User: The target is a nuclear transport factor 2 family protein from an Acidimicrobiia bacterium: MADKQAVTELLNHAGVAYDVGDSDFLIGMFAPDDPVFAMTIAGGDPITFEGSEAIAGLFSGAMEEQTDQRRHVVTNLYFENETEDSITAISYLVLITVENGQLSVLSSGVYTDDCVRVGSDWKIQKRFLALDLPY

The starting nanobody, numbered sequentially like the target, is: EVQLVESGGGLVQPGGSLTLSCAASGSILNKSSGAWYRQAPGKKRELVAGIIYDGVLFYADSVKGRFTISRDNAKNSVYLQMNSLRAEDTAVYYCAVVTGFFLEALHWGQGTLVTVSS

Predicted structure:
């Protein structure tokens, strides 16, 4: 049986890690072998980043360019396709920004996370983000 | 103002190759992300490939393995090498300067037509 509590904490922590720029956590939340981050933007053709180096570069570059305070709010989490060593998590993203005293919603989307057991931990093997609007 | 100039489009047979080039005025490409979009008749403009931030590359799944994006910061230019071309690659190709985590286009070129036909 998959550890749903550990996966829930991982995915919630990932949202906070994005917001505070915790690059070490963001790199470590993915499985070590052939991780994948893929996305669609407003229903377009899928875009895929393969491997730890590509994924890490994307995250660190985006964080260096950011000037606002963000809140990656991950909610409405449920699970599918459970095995002892793997599980799929589905969740919503609501991306909030605070800049110059103004609070607004930048975008929203749906995460589909294929998570796997790695030793005593749970990691993301593949993250797919269906992002509703670019930002 | 920023201006982007695409070149390299033309008529090519299926299985052929083309190289598209995009030259930018100023230093925008060597400090920002660059991308290629395409628009086929009756279709939305869609993202094809990009090079962002510290040289991270991305490709639409439909072109992965056939197209290669690269950047020459000294020439303020972005290139798209297109191999193994198919009829469905026929489109007007646009160079774009993109920003943000999810690649919002800030500036567009005028486009260059690529026609893949026997």

All structures and binding effects here are computed predictions, not measurements.

Is asparagine in place of Ser32, with leucine in place of Val56, a gain-of-affinity change?

Advisor: No, predicted affinity falls, so the start remains the parent sequence. Ser32 in CDR1 has no steady contact, while Val56 in CDR2 rests on target Phe49 and Gly57. The variant cannot be placed reliably, leaving the cause unclear.

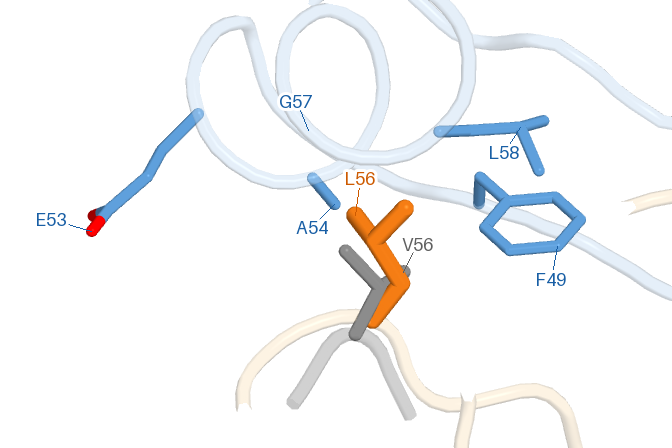
Leucine (orange) in place of Val56 (gray), overlaid on the earlier pose near target Phe49 and Gly57 (blue). These views use one predicted model apiece and draw its polar contacts as dashes; the text goes by what most predictions agree on, which may be fewer bonds.

User: How would you characterise the impact of phenylalanine in place of Ile52 on the bound state?

Advisor: The modelled bound state is stabilised, and this becomes the parent sequence. In CDR2, isoleucine packs only against target Leu58, whereas phenylalanine also reaches Gly61 and Ala62. Those small helix residues probably leave room for a flat ring.

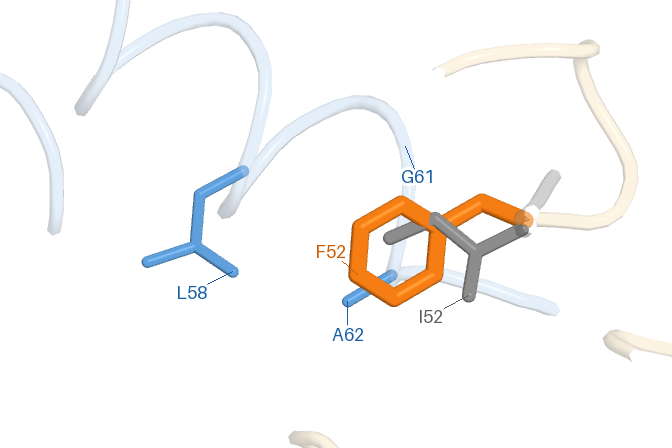
Phenylalanine in place of Ile52 near target Leu58, Gly61 and Ala62, with the old binder overlaid on the new pose.

User: Quick sanity check on lysine in place of Tyr53 and alanine in place of Leu103: gain, loss, or wash?

Advisor: A predicted gain, and both are kept. Binder position 53 only grazes the target either way. In CDR3, Leu103 packs against target Ile41, while alanine just brushes Pro134 and Tyr135. The pose shifts and binder Phe101 gains target Met39, so reseating may explain the benefit, though neither change is isolated.

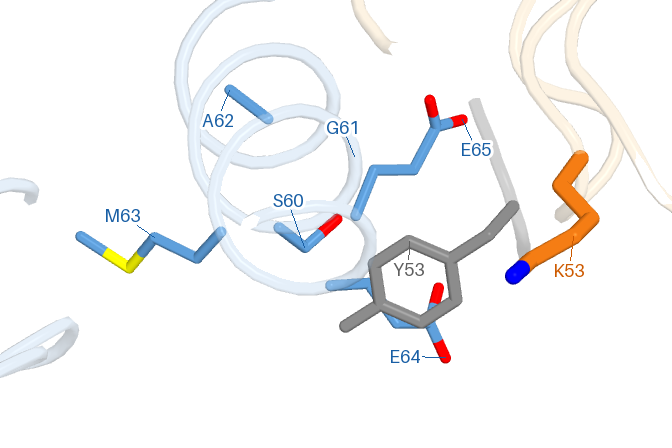
Lysine in place of Tyr53, beside target Ser60 through Glu65.

User: Do valine in place of Phe52 and tyrosine in place of Phe101 make the binder bind better?

Advisor: No, it is predicted to bind far worse, with no dependable pose. Valine removes the ring lying on target Leu58 and Gly61. Tyrosine brings a hydroxyl to a greasy target patch including Met39, Phe49 and Leu58, where burial could be costly. Either may be responsible.

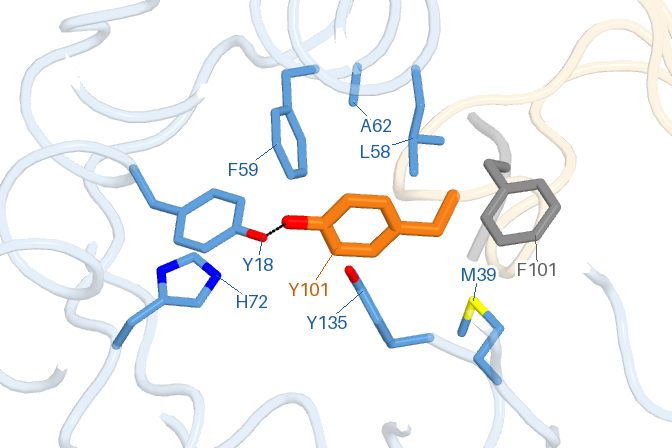
Tyrosine in place of Phe101, near target Met39, Leu58 and Phe59.

User: Rate this trial as positive, negative, or null for affinity: asparagine in place of Ser32, lysine in place of Thr99, glutamate in place of Gly100 and leucine in place of Phe102.

Advisor: Positive, by prediction, and all four enter the parent sequence. In CDR3, Glu100 packs against target Glu65 and Tyr135 and forms a salt bridge with Arg70, where glycine offered little. Leu102 loses target Leu129 but keeps phenylalanine's other packing and backbone hydrogen bond to Tyr135. Binder Asn32 and Lys99 make little or no contact. Filling out position 100 plausibly helps, but the credit cannot be divided.

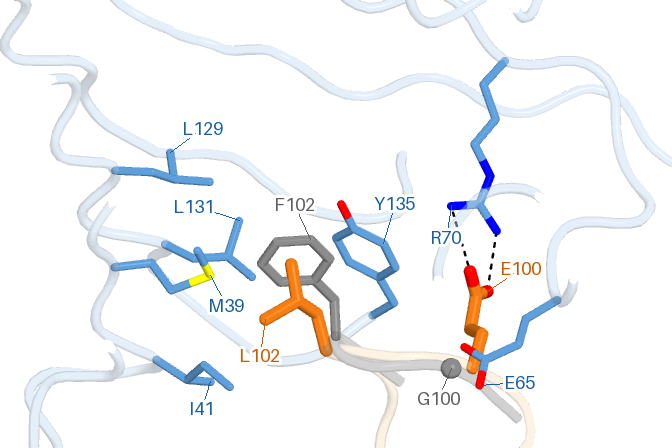
Leucine in place of Phe102 and glutamate in place of Gly100, near target Arg70, Leu131 and Tyr135.

User: How do isoleucine in place of Phe52 and tyrosine in place of Phe101 change affinity?

Advisor: They sharply lower predicted affinity, and no convincing pose emerges. Isoleucine is already the less favored partner for the target helix. Tyr101 features in a second large loss, suggesting that the target's nonpolar patch dislikes a hydroxyl, although binder position 52 changes both times.

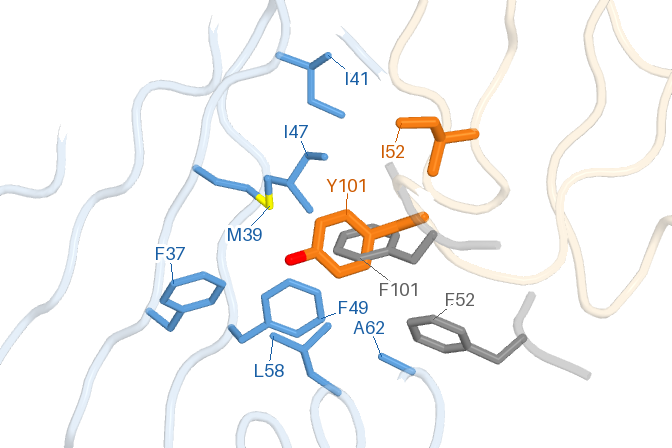
Tyrosine in place of Phe101 and isoleucine in place of Phe52, near target Met39, Phe49 and Leu58.

User: Is there an affinity gain from asparagine in place of Ser33, histidine in place of Phe52, tyrosine in place of Lys53 and valine in place of Leu102?

Advisor: No, computed affinity drops steeply. In the parent sequence, Ser33 hydrogen-bonds to target Glu65, Phe52 and Leu102 supply hydrophobic packing, and Lys53 is peripheral. Disturbing several contacts together may be too much, but the new pose is too uncertain to tell.

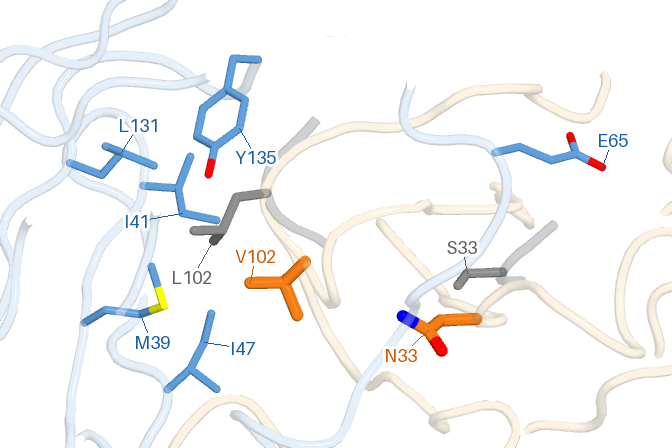
Valine in place of Leu102 and asparagine in place of Ser33, near target Met39, Glu65 and Tyr135.

User: What happens to the bound state with aspartate in place of Ser33 and isoleucine in place of Leu102?

Advisor: It is predicted to be destabilised. Isoleucine keeps leucine's contacts, but aspartate loses the hydrogen bond to target Glu65. That points toward the aspartate, which cannot donate such a bond and shares glutamate's charge.

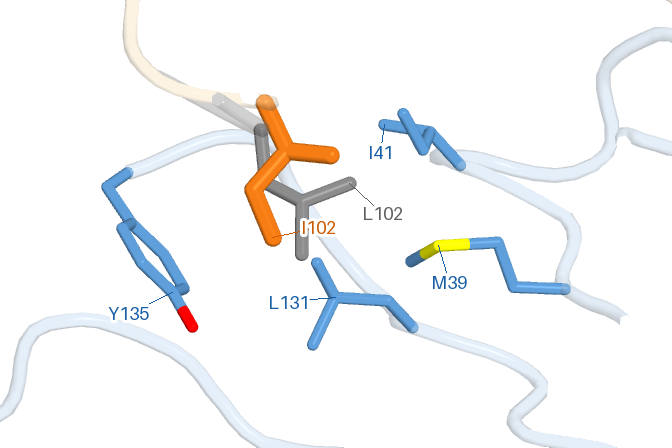
Isoleucine in place of Leu102, near target Met39, Ile41, Leu131 and Tyr135.

User: Tryptophan in place of Leu102 and lysine in place of Glu104: gain, loss, or wash?

Advisor: A predicted loss. Tryptophan holds on to target Tyr135 but trades Met39, Ile41 and Leu131 for Leu58 and Ala62, perhaps being too large for leucine's spot. Binder position 104 moves from target Pro134 to Tyr135, and binder Phe101 loses its backbone hydrogen bond to target Glu65.

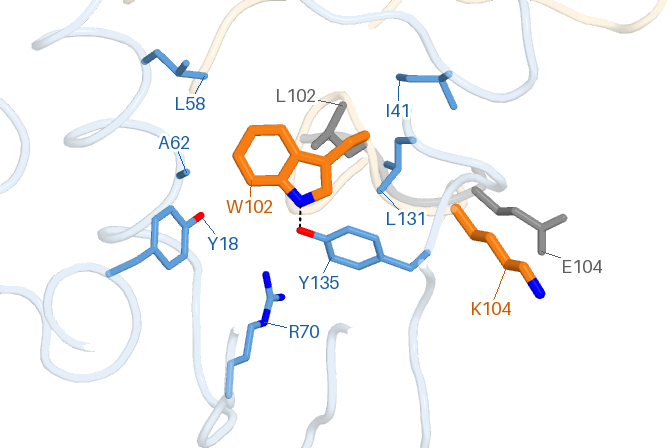
Tryptophan in place of Leu102 and lysine in place of Glu104, near target Leu58, Ala62 and Tyr135.

User: Quick question: do valine in place of Phe58 and tryptophan in place of Leu102 improve binding?

Advisor: No, predicted binding stays about the same, and the parent sequence stands. In CDR2, valine keeps target Ile47 but loses Phe49. Tryptophan again leaves leucine's spot, lying against target Ala62 and Tyr135. The contacts do not explain why these losses cost so little.

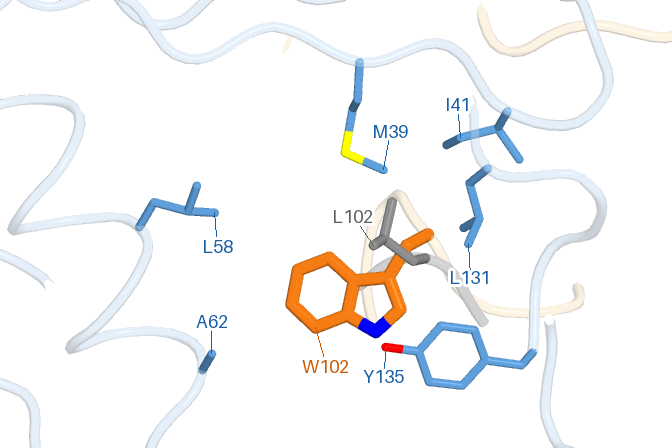
Tryptophan in place of Leu102, near target Met39, Ala62 and Tyr135.

User: Rate serine in place of Phe52 and glutamate in place of Asp54 as positive, negative, or null.

Advisor: Negative for expected affinity. Serine gives up the ring's packing on target Leu58, Gly61 and Glu65. Binder Asp54 hydrogen-bonds to target Ser60, whereas the longer glutamate sits near target Glu64. Lost packing and charge repulsion probably both count.

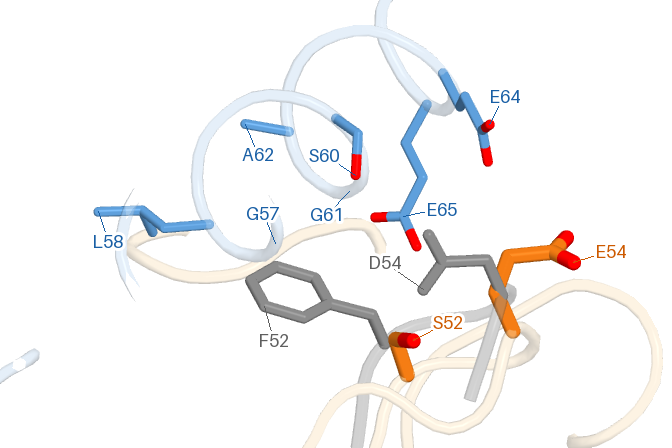
Serine in place of Phe52 and glutamate in place of Asp54, near target Leu58, Ser60 and Glu64.

User: How does tyrosine in place of Phe52 change affinity for the target?

Advisor: It lowers predicted affinity. The ring still meets target Gly61 and Glu65 but leaves Leu58, and hydrogen bonds from binder Asp54 and Phe101 disappear. Only a hydroxyl is added, so this site appears to prefer a wholly nonpolar ring.

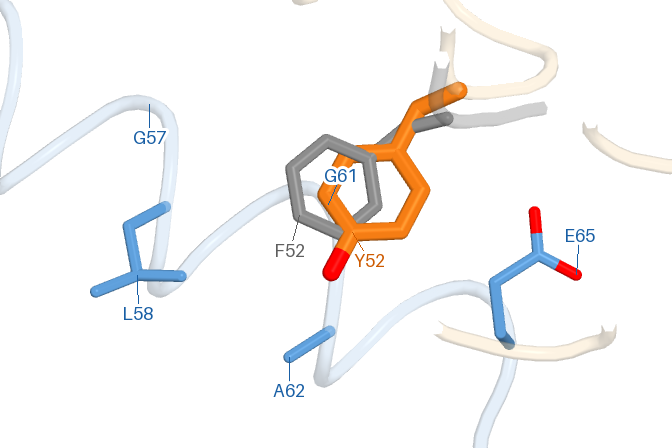
Tyrosine in place of Phe52, near target Leu58, Gly61 and Glu65.

User: Is this a gain-of-affinity trial: asparagine in place of Ser33, tyrosine in place of Phe52, phenylalanine in place of Tyr59 and glycine in place of Glu100?

Advisor: No, modelled affinity is greatly reduced. Asparagine loses the hydrogen bond to target Glu65, tyrosine packs only against target Gly61, and glycine forfeits both packing and the bridge to target Arg70. Binder position 59 stays marginal. The losses probably add up.

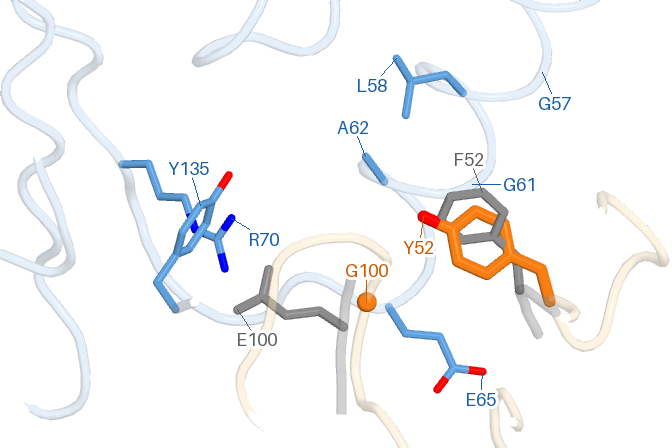
Tyrosine in place of Phe52 and glycine in place of Glu100, near target Gly61, Glu65 and Arg70.

User: How do methionine in place of Ala103 and phenylalanine in place of Glu104 affect the bound state?

Advisor: The computed bound state is strongly destabilised. Methionine packs against target Ile41, Leu131 and Tyr135, well beyond alanine's reach, and phenylalanine exchanges target Pro134 for packing and a backbone bond with Tyr135. However, binder Glu100 loses its packing on target Glu65 and Tyr135, so the bulk may distort CDR3.

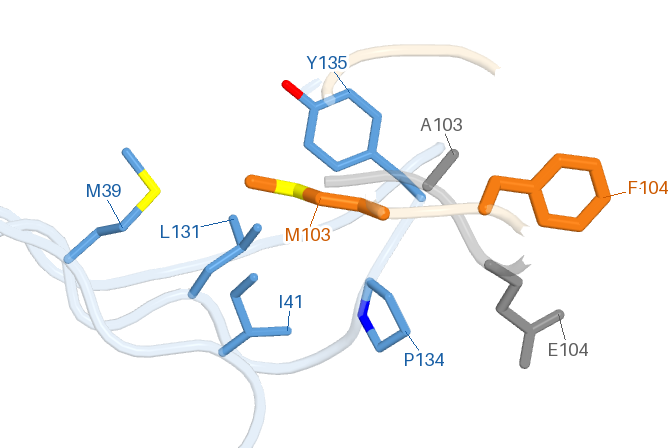
Methionine in place of Ala103 and phenylalanine in place of Glu104, near target Ile41, Pro134 and Tyr135.

User: Quick check on glutamate in place of Gly34 and tyrosine in place of Glu100: gain, loss, or wash?

Advisor: A predicted gain, and both join the parent sequence. Tyrosine gives up the bridge to target Arg70 but still packs against Glu65 and Tyr135, where a broad ring may fit better. Binder Phe52 regains target Ala62, and binder Lys99 forms a salt bridge with target Glu99. Binder position 34 has no steady contact either way, so any contribution is probably indirect.

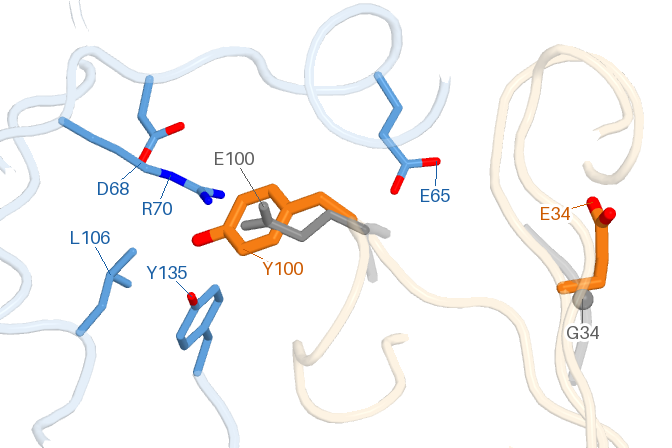
Tyrosine in place of Glu100 and glutamate in place of Gly34, with target Glu65, Arg70 and Tyr135.

User: Do leucine in place of Val56 and glutamate in place of Tyr100 make it bind better?

Advisor: No, it is predicted to bind worse. Leucine touches target Gly57 just as valine does. Glutamate restores the bridge to target Arg70 but sits near target Asp68, whose like charge may offset it, and binder Phe52 loses target Ala62. Leucine could still share the blame.

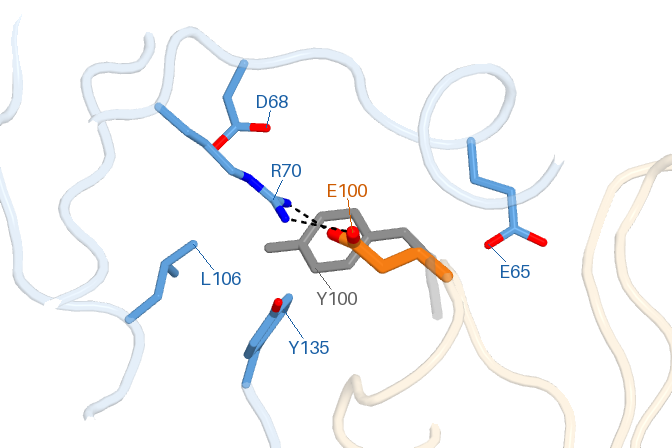
Glutamate in place of Tyr100, near target Asp68, Arg70 and Tyr135.

User: Rate alanine in place of Ser33 as positive, negative, or null for affinity.

Advisor: Negative, by prediction. Removing the hydroxyl removes the hydrogen bond to target Glu65. Binder Lys53 gains a backbone bond to that residue, apparently without making up the difference.

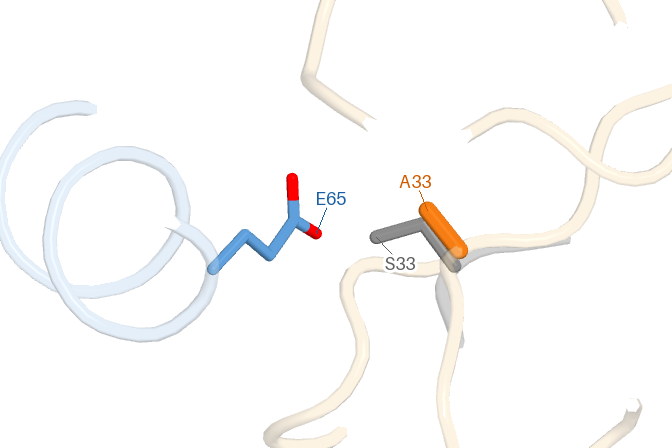
Alanine in place of Ser33, beside target Glu65.

User: Which design comes out best, and what does this target want?

Advisor: The current parent sequence, with a confidently modelled interface and far better predicted binding than the start: EVQLVESGGGLVQPGGSLTLSCAASGSILNKNSEAWYRQAPGKKRELVAGIFKDGVLFYADSVKGRFTISRDNAKNSVYLQMNSLRAEDTAVYYCAVVKYFLAEALHWGQGTLVTVSS

It carries the new residues Asn32, Glu34, Phe52, Lys53, Lys99, Tyr100, Leu102 and Ala103.

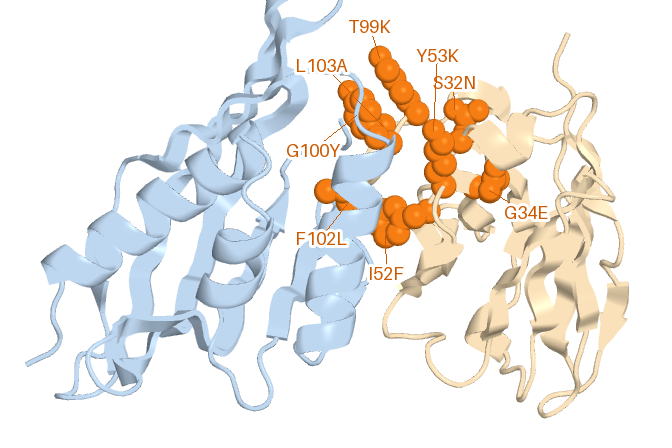
The final complex, with the target pale blue, the binder pale orange and changed side chains as orange spheres.

The predictions most clearly favor phenylalanine at binder position 52, against target Leu58, Gly61 and Ala62, and serine at binder position 33, donating a hydrogen bond to target Glu65. Single changes support both.

In CDR3, on evidence from combined changes, they favor Tyr100 against target Glu65 and Tyr135, a nonpolar Phe101 on target Met39, Phe49 and Leu58, and a hydrophobic residue such as Leu102 whose backbone pairs with target Tyr135. Binder Lys99 complements target Glu99. Framework Asp61 and Ser62 hydrogen-bond to the target around Asp45 to Thr48, though no trial varies them.

The predictions disfavor smaller or more polar residues at binder position 52 and loss of the Ser33 hydroxyl. Less certainly, they disfavor a hydroxyl at 101, leucine at 56, added bulk at 103 and 104 together, and acidic side chains close to target Glu64, Glu65 or Asp68.